# Fitting a minibinder to an IS110 family transposase

The site on this IS110 family transposase from Pseudomonas sp. FP603 poses a mixed chemical problem. Aromatic and aliphatic side chains from a helix and a neighbouring strand lie beside charged groups, so a binder must cover the nonpolar surface without stranding the polar atoms around it. All structures here are predicted, and each effect on binding is a computational judgement from the scoring of a modelled interface, not a measurement.

The target sequence, possibly one domain of the protein: MFSCAGIDVSKDSLEVWINSQGIGASFPNSASGFPVLIDWLKGFEVTRVLLEATGGYERGPMKVLQRGGFDVLRINPRRKILPRQWVIALKQTR

The starting 85-residue minibinder: NREIEEVVKALKKVMKEDLTPEEVKEEVRKEIENIKKLSKEEQQELLRILPQYYQEAIKKGFSEEKIENIGLFISEVADVVRASQ

Computed backbone of the complex, before any changes:
Amino acid sequence: MFSCAGIDVSKDSLEVWINSQGIGASFPNSASGFPVLIDWLKGFEVTRVLLEATGGYERGPMKVLQRGGFDVLRINPRRKILPRQWVIALKQTR
Amino acid sequence: NREIEEVVKALKKVMKEDLTPEEVKEEVRKEIENIKKLSKEEQQELLRILPQYYQEAIKKGFSEEKIENIGLFISEVADVVRASQ
């Protein structure tokens, strides 16, 4: 069984949530922060990452997460980030 | 939880002192037994709480070197947790 994470991407920060467990954390959206985020996610056995972002700030983290071995999916920007949406996405990945 | 408190205490030492990256890794090594005593759920709780110190240090304008050391500590703890699963 694999965990899924959702990331709300901003210019300077990444807001990270891990499925229905309610685990949330914030990481810098920067080259120095990406390795920490990757290792942290692997501590939860996360394999799939859902990104929502505007403004193109997701390009850096998406590239790094893909290279880190995660299955990265970009969430449609027209969708609202709701707990219900995370649960639906997790069910589709199981 | 005493084991989680000990790991947080070690991170606070990393935040206060001018340690080398190797000294940061040694601080994590000192905590390996405490981390392994934790249940899987407790290990996830440990990992959940550590990033707040990372963000707090950034917000407070800690030196780049200290912020990198905090990140290294978190990465090393996450590696120990992953290896014990």
């Amino acid at each position: 069984m694999f965990s899924c994470a959702g990331i709300d991407v901003s210019k300077d920060s990444l807001e990270v949530w891990i499925n229905s467990q309610g685990i949330g954390a914030s990481f810098p959206n920067s080259a120095s922060g990406f390795p920490v985020l990757i290792d942290w996610l692997k501590g939860f056995e996360v394999t799939r990452v859902l990104l929502e972002a505007t403004g193109g700030y997701e390009r850096g983290p998406m590239k790094v997460l893909q290279r880190g071995g995660f299955d990265v999916l970009r969430i449609n920007p027209r969708r609202k980030i709701l707990p219900r949406q995370w649960v639906i996405a997790l069910k589709q990945t199981r | 939880n005493r084991e989680i408190e000990e790991v947080v205490k070690a991170l606070k030492k990393v935040m206060k002192e001018d340690l080398t990256p190797e000294e940061v890794k040694e601080e994590v090594r000192k905590e390996i037994e405490n981390i392994k005593k934790l249940s899987k759920e407790e290990q996830q709780e440990l990992l959940r709480i550590l990033p707040q110190y990372y963000q707090e240090a950034i917000k407070k304008g800690f030196s780049e070197e200290k912020i990198e050391n905090i990140g290294l500590f978190i990465s090393e703890v996450a590696d120990v947790v992953r290896a014990s699963q």

The binder's third helix crosses the target's Phe27, Trp40 and Phe44, while its fourth runs past the target's Val36, Asp39 and Lys42. Each candidate is compared with the working design, the best so far.

## 1. Gln44→Tyr, Tyr54→Leu and Ser75→Ile

This candidate ranks far lower and is dropped. In the starting binder, Gln44 rests on the target's Phe44, Tyr54 covers its Phe27, Pro28 and Val36, and Ser75 hydrogen-bonds to its Asp39. Leucine lacks the broad ring and isoleucine the hydroxyl, but the complex cannot be modelled reliably, and no single replacement can be blamed.

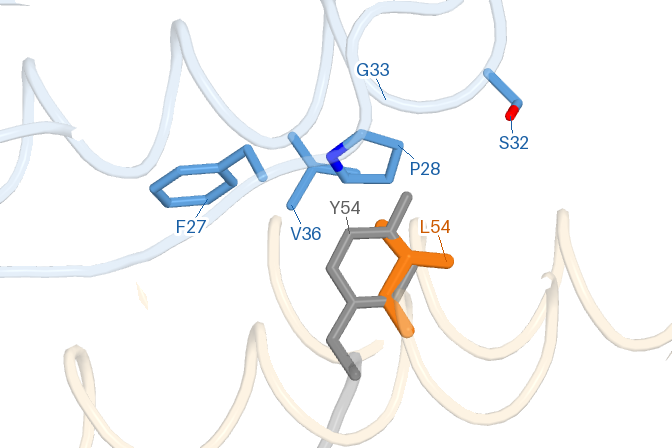
Tyr54→Leu beside the target's Phe27, Pro28 and Val36, with the old side chain gray, the new one orange and target residues blue. Only one of the repeated predictions is pictured each time, with dashes for its possible hydrogen bonds; some don't hold up in repeat predictions, and the text doesn't count them.

## 2. Leu19→Phe

Leu19→Phe leaves the ranking essentially unchanged and is not kept. Neither side chain at this binder loop position makes lasting contact with the target.

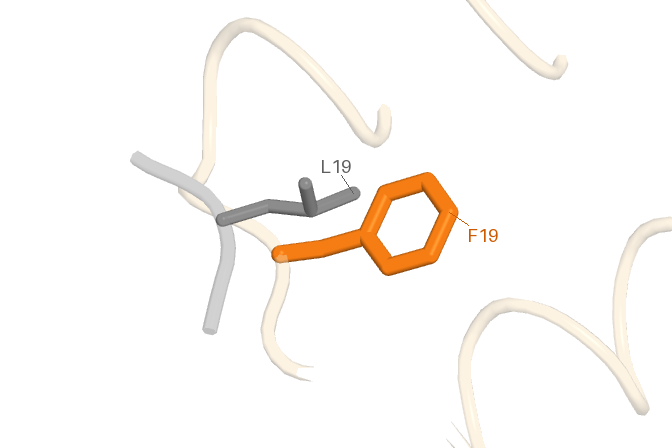
Leu19→Phe, with no target residue near enough to draw.

## 3. Arg48→Gly, Pro51→Arg and Val81→Met

Together these are predicted to bind much more weakly and are discarded. The binder's Arg48 lay against the target's Ile23, Pro51 against its Ala25, Phe27 and Trp40, and Val81 only grazed its Gly43. No dependable binding mode emerges. A long, charged arginine seems ill suited to proline's nonpolar seat, though it is not tested alone.

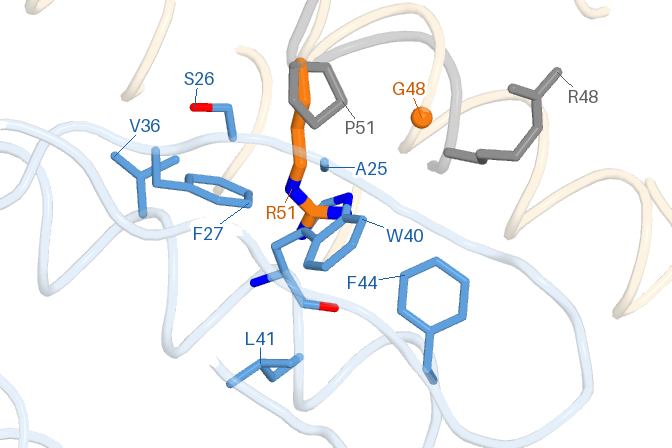
Pro51→Arg and Arg48→Gly, overlaid on the earlier pose near the target's Ala25, Phe27 and Trp40.

## 4. Ala78→Tyr

Ala78→Tyr is greatly inferior by the score, so alanine stays. Its methyl group, on the fourth helix, sits against the target's Asp39. With tyrosine the binder's placement becomes uncertain, probably because there is too little room between the helices.

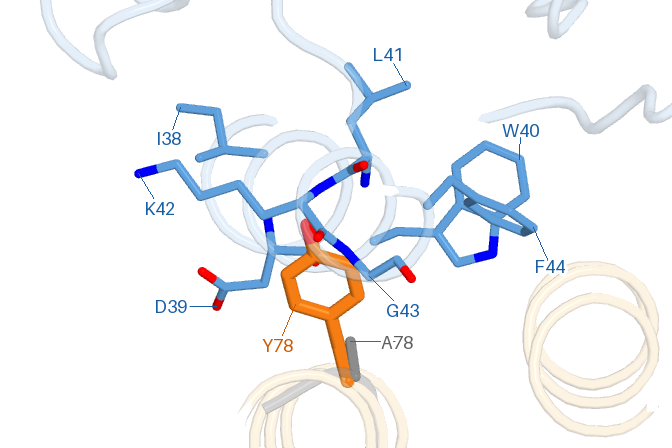
Ala78→Tyr, overlaid on the earlier pose beside the target's Asp39 and Lys42.

## 5. Arg48→Gly

Alone, Arg48→Gly ranks higher and becomes the working design. Arginine leaned on the target's Ile23, whereas glycine just brushes its Ile23, Trp40 and Phe44. The binder's Gln44 now also hydrogen-bonds to the target's Gln21. Removing the arginine may let the third helix settle more comfortably, and candidate 3's loss evidently involved its other replacements.

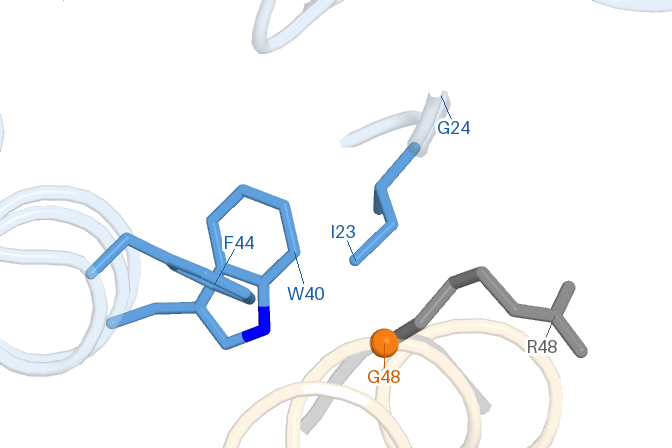
Arg48→Gly near the target's Ile23, Trp40 and Phe44.

## 6. Gln85→Thr

Predicted binding is about level with Gln85→Thr, which is not adopted. The binder's terminal glutamine only skims the target's Gly43 and Glu45, while threonine hydrogen-bonds to that glutamate. At a chain end, such a bond probably gains little over bonding to water.

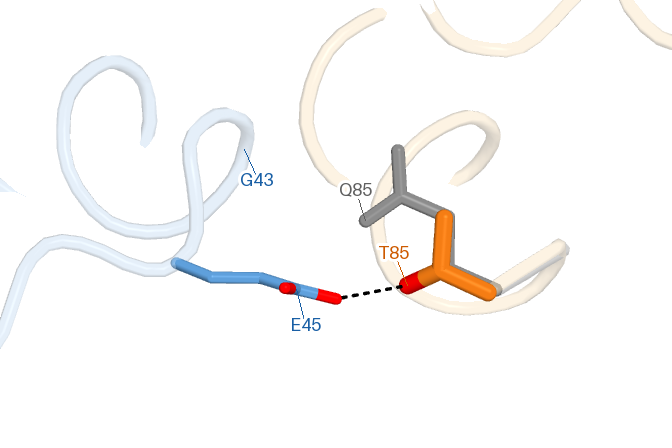
Gln85→Thr beside the target's Gly43 and Glu45.

## 7. Gln44→Lys, Gly48→Lys and Ser75→Arg

These score much like the working design, which stands. The binder's Lys44 still touches the target's Gln21 and Phe44 but loses the hydrogen bond, and Lys48 reaches the target's Ile23. Arg75 trades serine's hydrogen bond for a salt bridge to the target's Asp39 and extends over its Pro35 and Val36. Gains and losses may cancel.

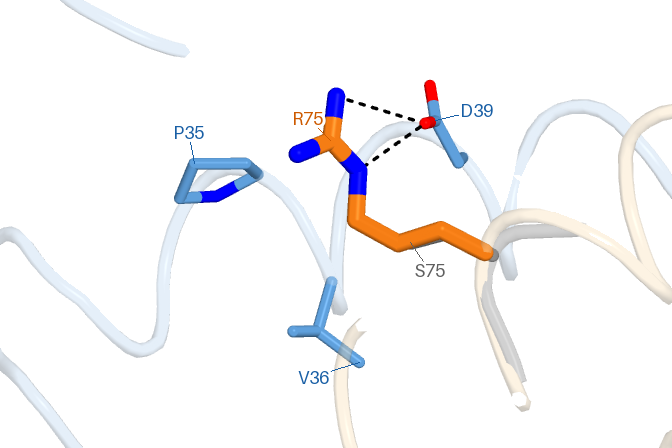
Ser75→Arg with the target's Pro35, Val36 and Asp39.

## 8. Lys60→Glu

Lys60→Glu makes no appreciable difference to the ranking and is left behind. It reverses a charge on the third helix, but neither residue consistently meets the target.

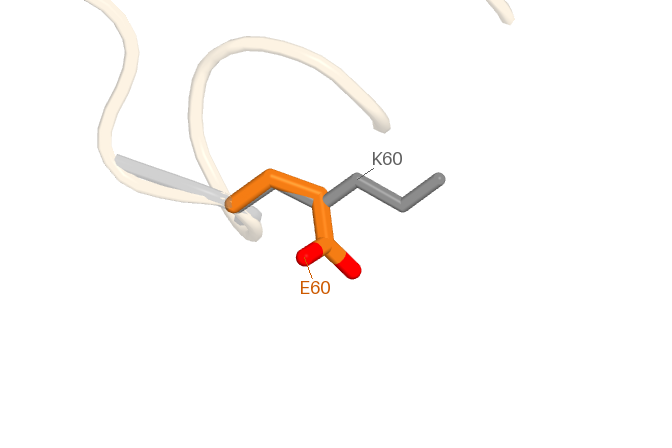
Lys60→Glu, with no target residue within drawing range.

## 9. Tyr54→His

With Tyr54→His, predicted binding is far weaker, and tyrosine is retained. Its ring spans the target's Phe27, Pro28 and Val36, whereas the histidine variant has no trustworthy docked position. The smaller, more polar imidazole probably covers this hydrophobic patch poorly.

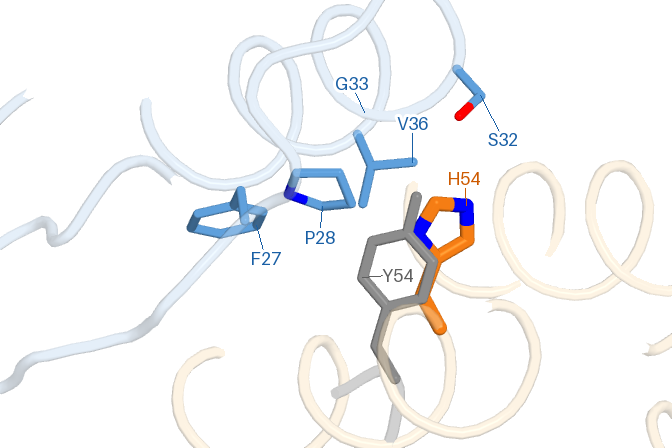
Tyr54→His facing the target's Phe27, Pro28 and Val36.

## 10. Tyr54→Trp

Tyr54→Trp ranks far below the working design and is set aside. Tryptophan touches the same target residues, Phe27, Pro28 and Val36, but the binder's Ile58 loses contact with that proline. The larger ring may wedge the surfaces apart. Taken with histidine, this suggests that the patch needs a particular size and shape of ring.

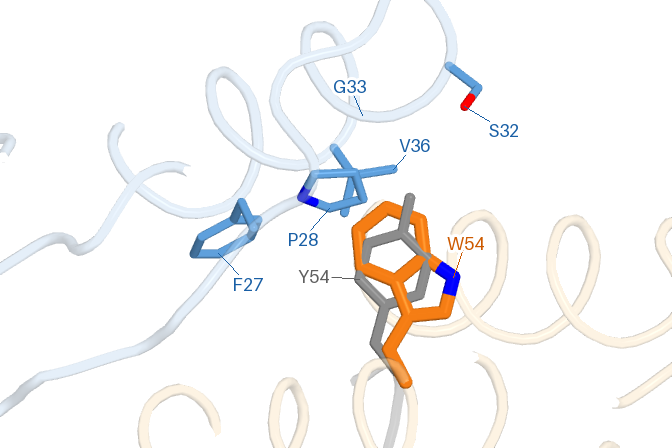
Tyr54→Trp against the target's Phe27, Pro28 and Val36.

## 11. Pro21→Lys, Gln44→His and Gln52→Lys

This candidate is predicted to bind more tightly and becomes the working design. Like glutamine, the binder's His44 hydrogen-bonds to the target's Gln21 and lies against both it and Phe44. Binder positions 21 and 52, on the second and third helices, have no persistent target contact before or after. The unchanged contacts do not explain the gain, and the credit cannot be divided.

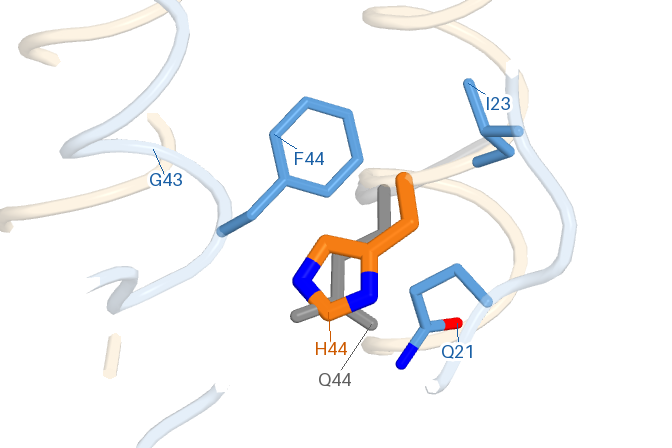
Gln44→His beside the target's Gln21 and Phe44.

## 12. Leu47→Phe, Gln55→Tyr and Ser75→Lys

The score puts this combination far behind, and it goes no further. The binder's Leu47 nestled against the target's Trp40, Gly43 and Phe44, with a backbone hydrogen bond to the tryptophan. Gln55 bonded to the backbone of the target's Ser26, and Ser75 to its Asp39. The larger side chains may crowd these sites, but the new arrangement is too uncertain to say.

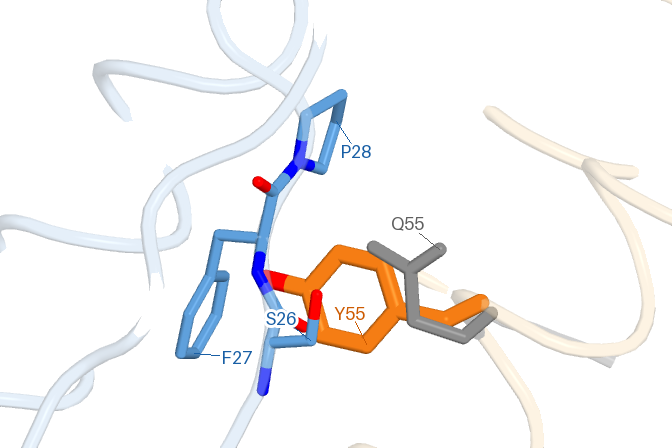
Gln55→Tyr, overlaid on the earlier pose by the target's Ser26, Phe27 and Pro28.

## 13. Leu47→Gln, Pro51→Ala and Arg82→Ala

These rank much lower and are not carried forward. The binder's Leu47 and Pro51 both flanked the target's Trp40, while Arg82 touched its Lys42 despite their like charges. No convincing complex is predicted. Any relief from that repulsion may be outweighed by poorer nonpolar cover around the tryptophan.

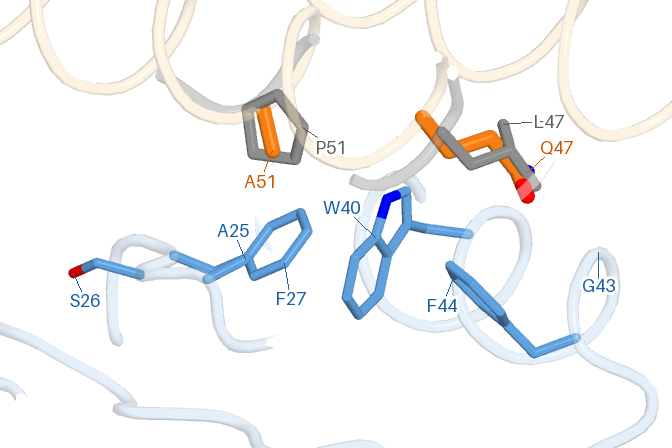
Leu47→Gln and Pro51→Ala, overlaid on the earlier pose around the target's Phe27, Trp40 and Phe44.

## 14. His44→Phe

His44→Phe is far inferior by the score, so histidine remains. Phenylalanine still contacts the target's Gln21 and Phe44 but cannot hydrogen-bond to the glutamine. Lysine also lacked that bond in candidate 7 without a net loss, albeit alongside other replacements, so the trouble may be a wholly nonpolar ring against a polar amide.

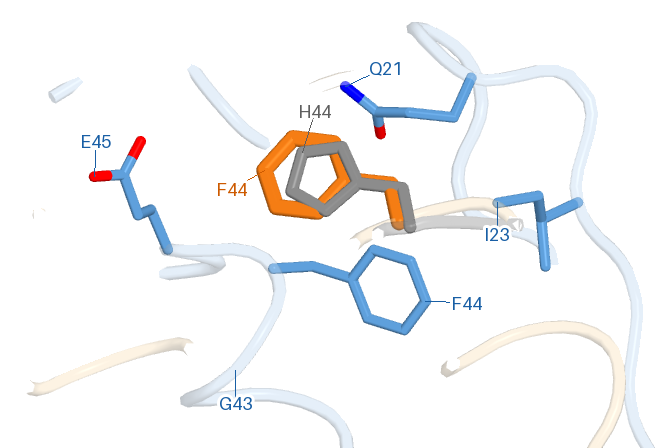
His44→Phe next to the target's Gln21 and Phe44.

## 15. His44→Arg, Pro51→Leu and Gln55→Glu

Much weaker binding is predicted for this set, and it is dropped. It alters the binder's contacts with the target's Gln21, Trp40 and Ser26, and leaves the docking unresolved. Glutamate cannot donate a hydrogen bond to a backbone carbonyl as glutamine can, and leucine may overfill proline's place, but neither effect is isolated.

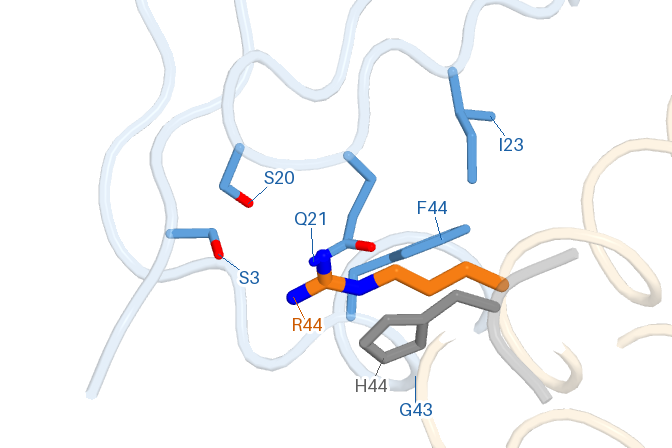
His44→Arg, overlaid on the earlier pose near the target's Gln21, Ile23 and Phe44.

## 16. Ala78→Lys

Ala78→Lys ranks far lower and is not kept. Lysine might seem a natural partner for the target's Asp39, which alanine touches, yet no reliable complex results. As with tyrosine, lack of space is the likely cause.

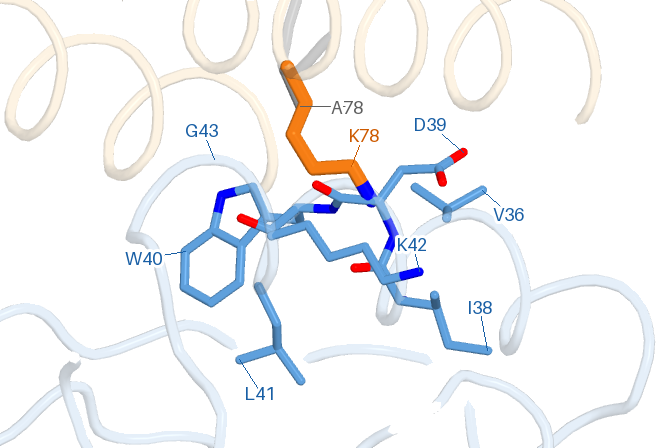
Ala78→Lys, overlaid on the earlier pose beside the target's Asp39 and Lys42.

## 17. Lys40→Met, Gln55→Lys and Ile58→Val

This trio falls far down the ranking, and the working design holds. The binder's Lys40 formed a salt bridge with the target's Glu45, Gln55 bonded to its Ser26 backbone, and Ile58 touched its Pro28. Methionine cannot make the salt bridge and valine has less reach, but with the binder's position in doubt, their shares are unknown.

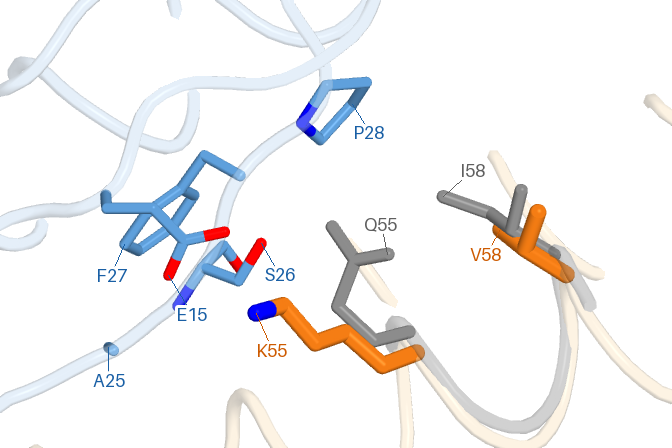
Gln55→Lys and Ile58→Val, overlaid on the earlier pose along the target's Ser26, Phe27 and Pro28.

## What the target asks of a binder

The best design is candidate 11, carrying Pro21→Lys, Gln44→His, Arg48→Gly and Gln52→Lys. It ranks far above the start, with a confidently predicted interface.

Its sequence: NREIEEVVKALKKVMKEDLTKEEVKEEVRKEIENIKKLSKEEQHELLGILPKYYQEAIKKGFSEEKIENIGLFISEVADVVRASQ

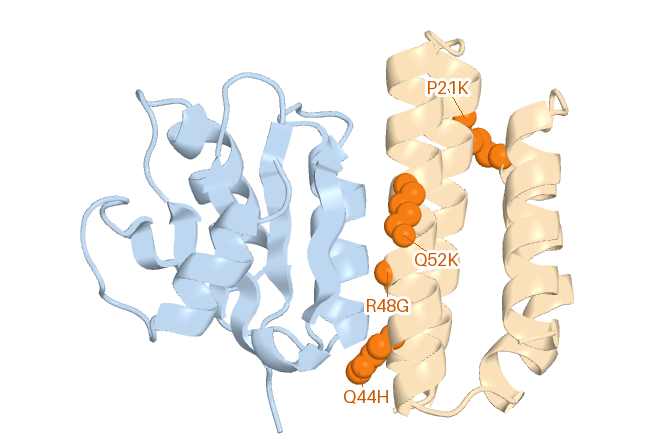
The final complex, with the target pale blue, the binder pale orange and side chains that differ from the start as orange spheres.

The predictions favor a closely fitted nonpolar centre: the binder's Leu47 and Pro51 around the target's Trp40, and Tyr54 and Ile58 by its Pro28. The evidence is firmest for Tyr54, since the others were changed only in combinations. Binder position 78 appears to need a small side chain, and glycine is preferred to arginine at 48.

Around this centre, the favored design keeps polar partners: binder His44 for target Gln21, Gln55 for the target's Ser26 backbone, Ser75 for target Asp39, and Lys40 for target Glu45. The predictions argue against bulk at binder position 78, histidine or tryptophan at 54, and phenylalanine at 44, and they give little reward for adding a hydrogen bond at the chain end.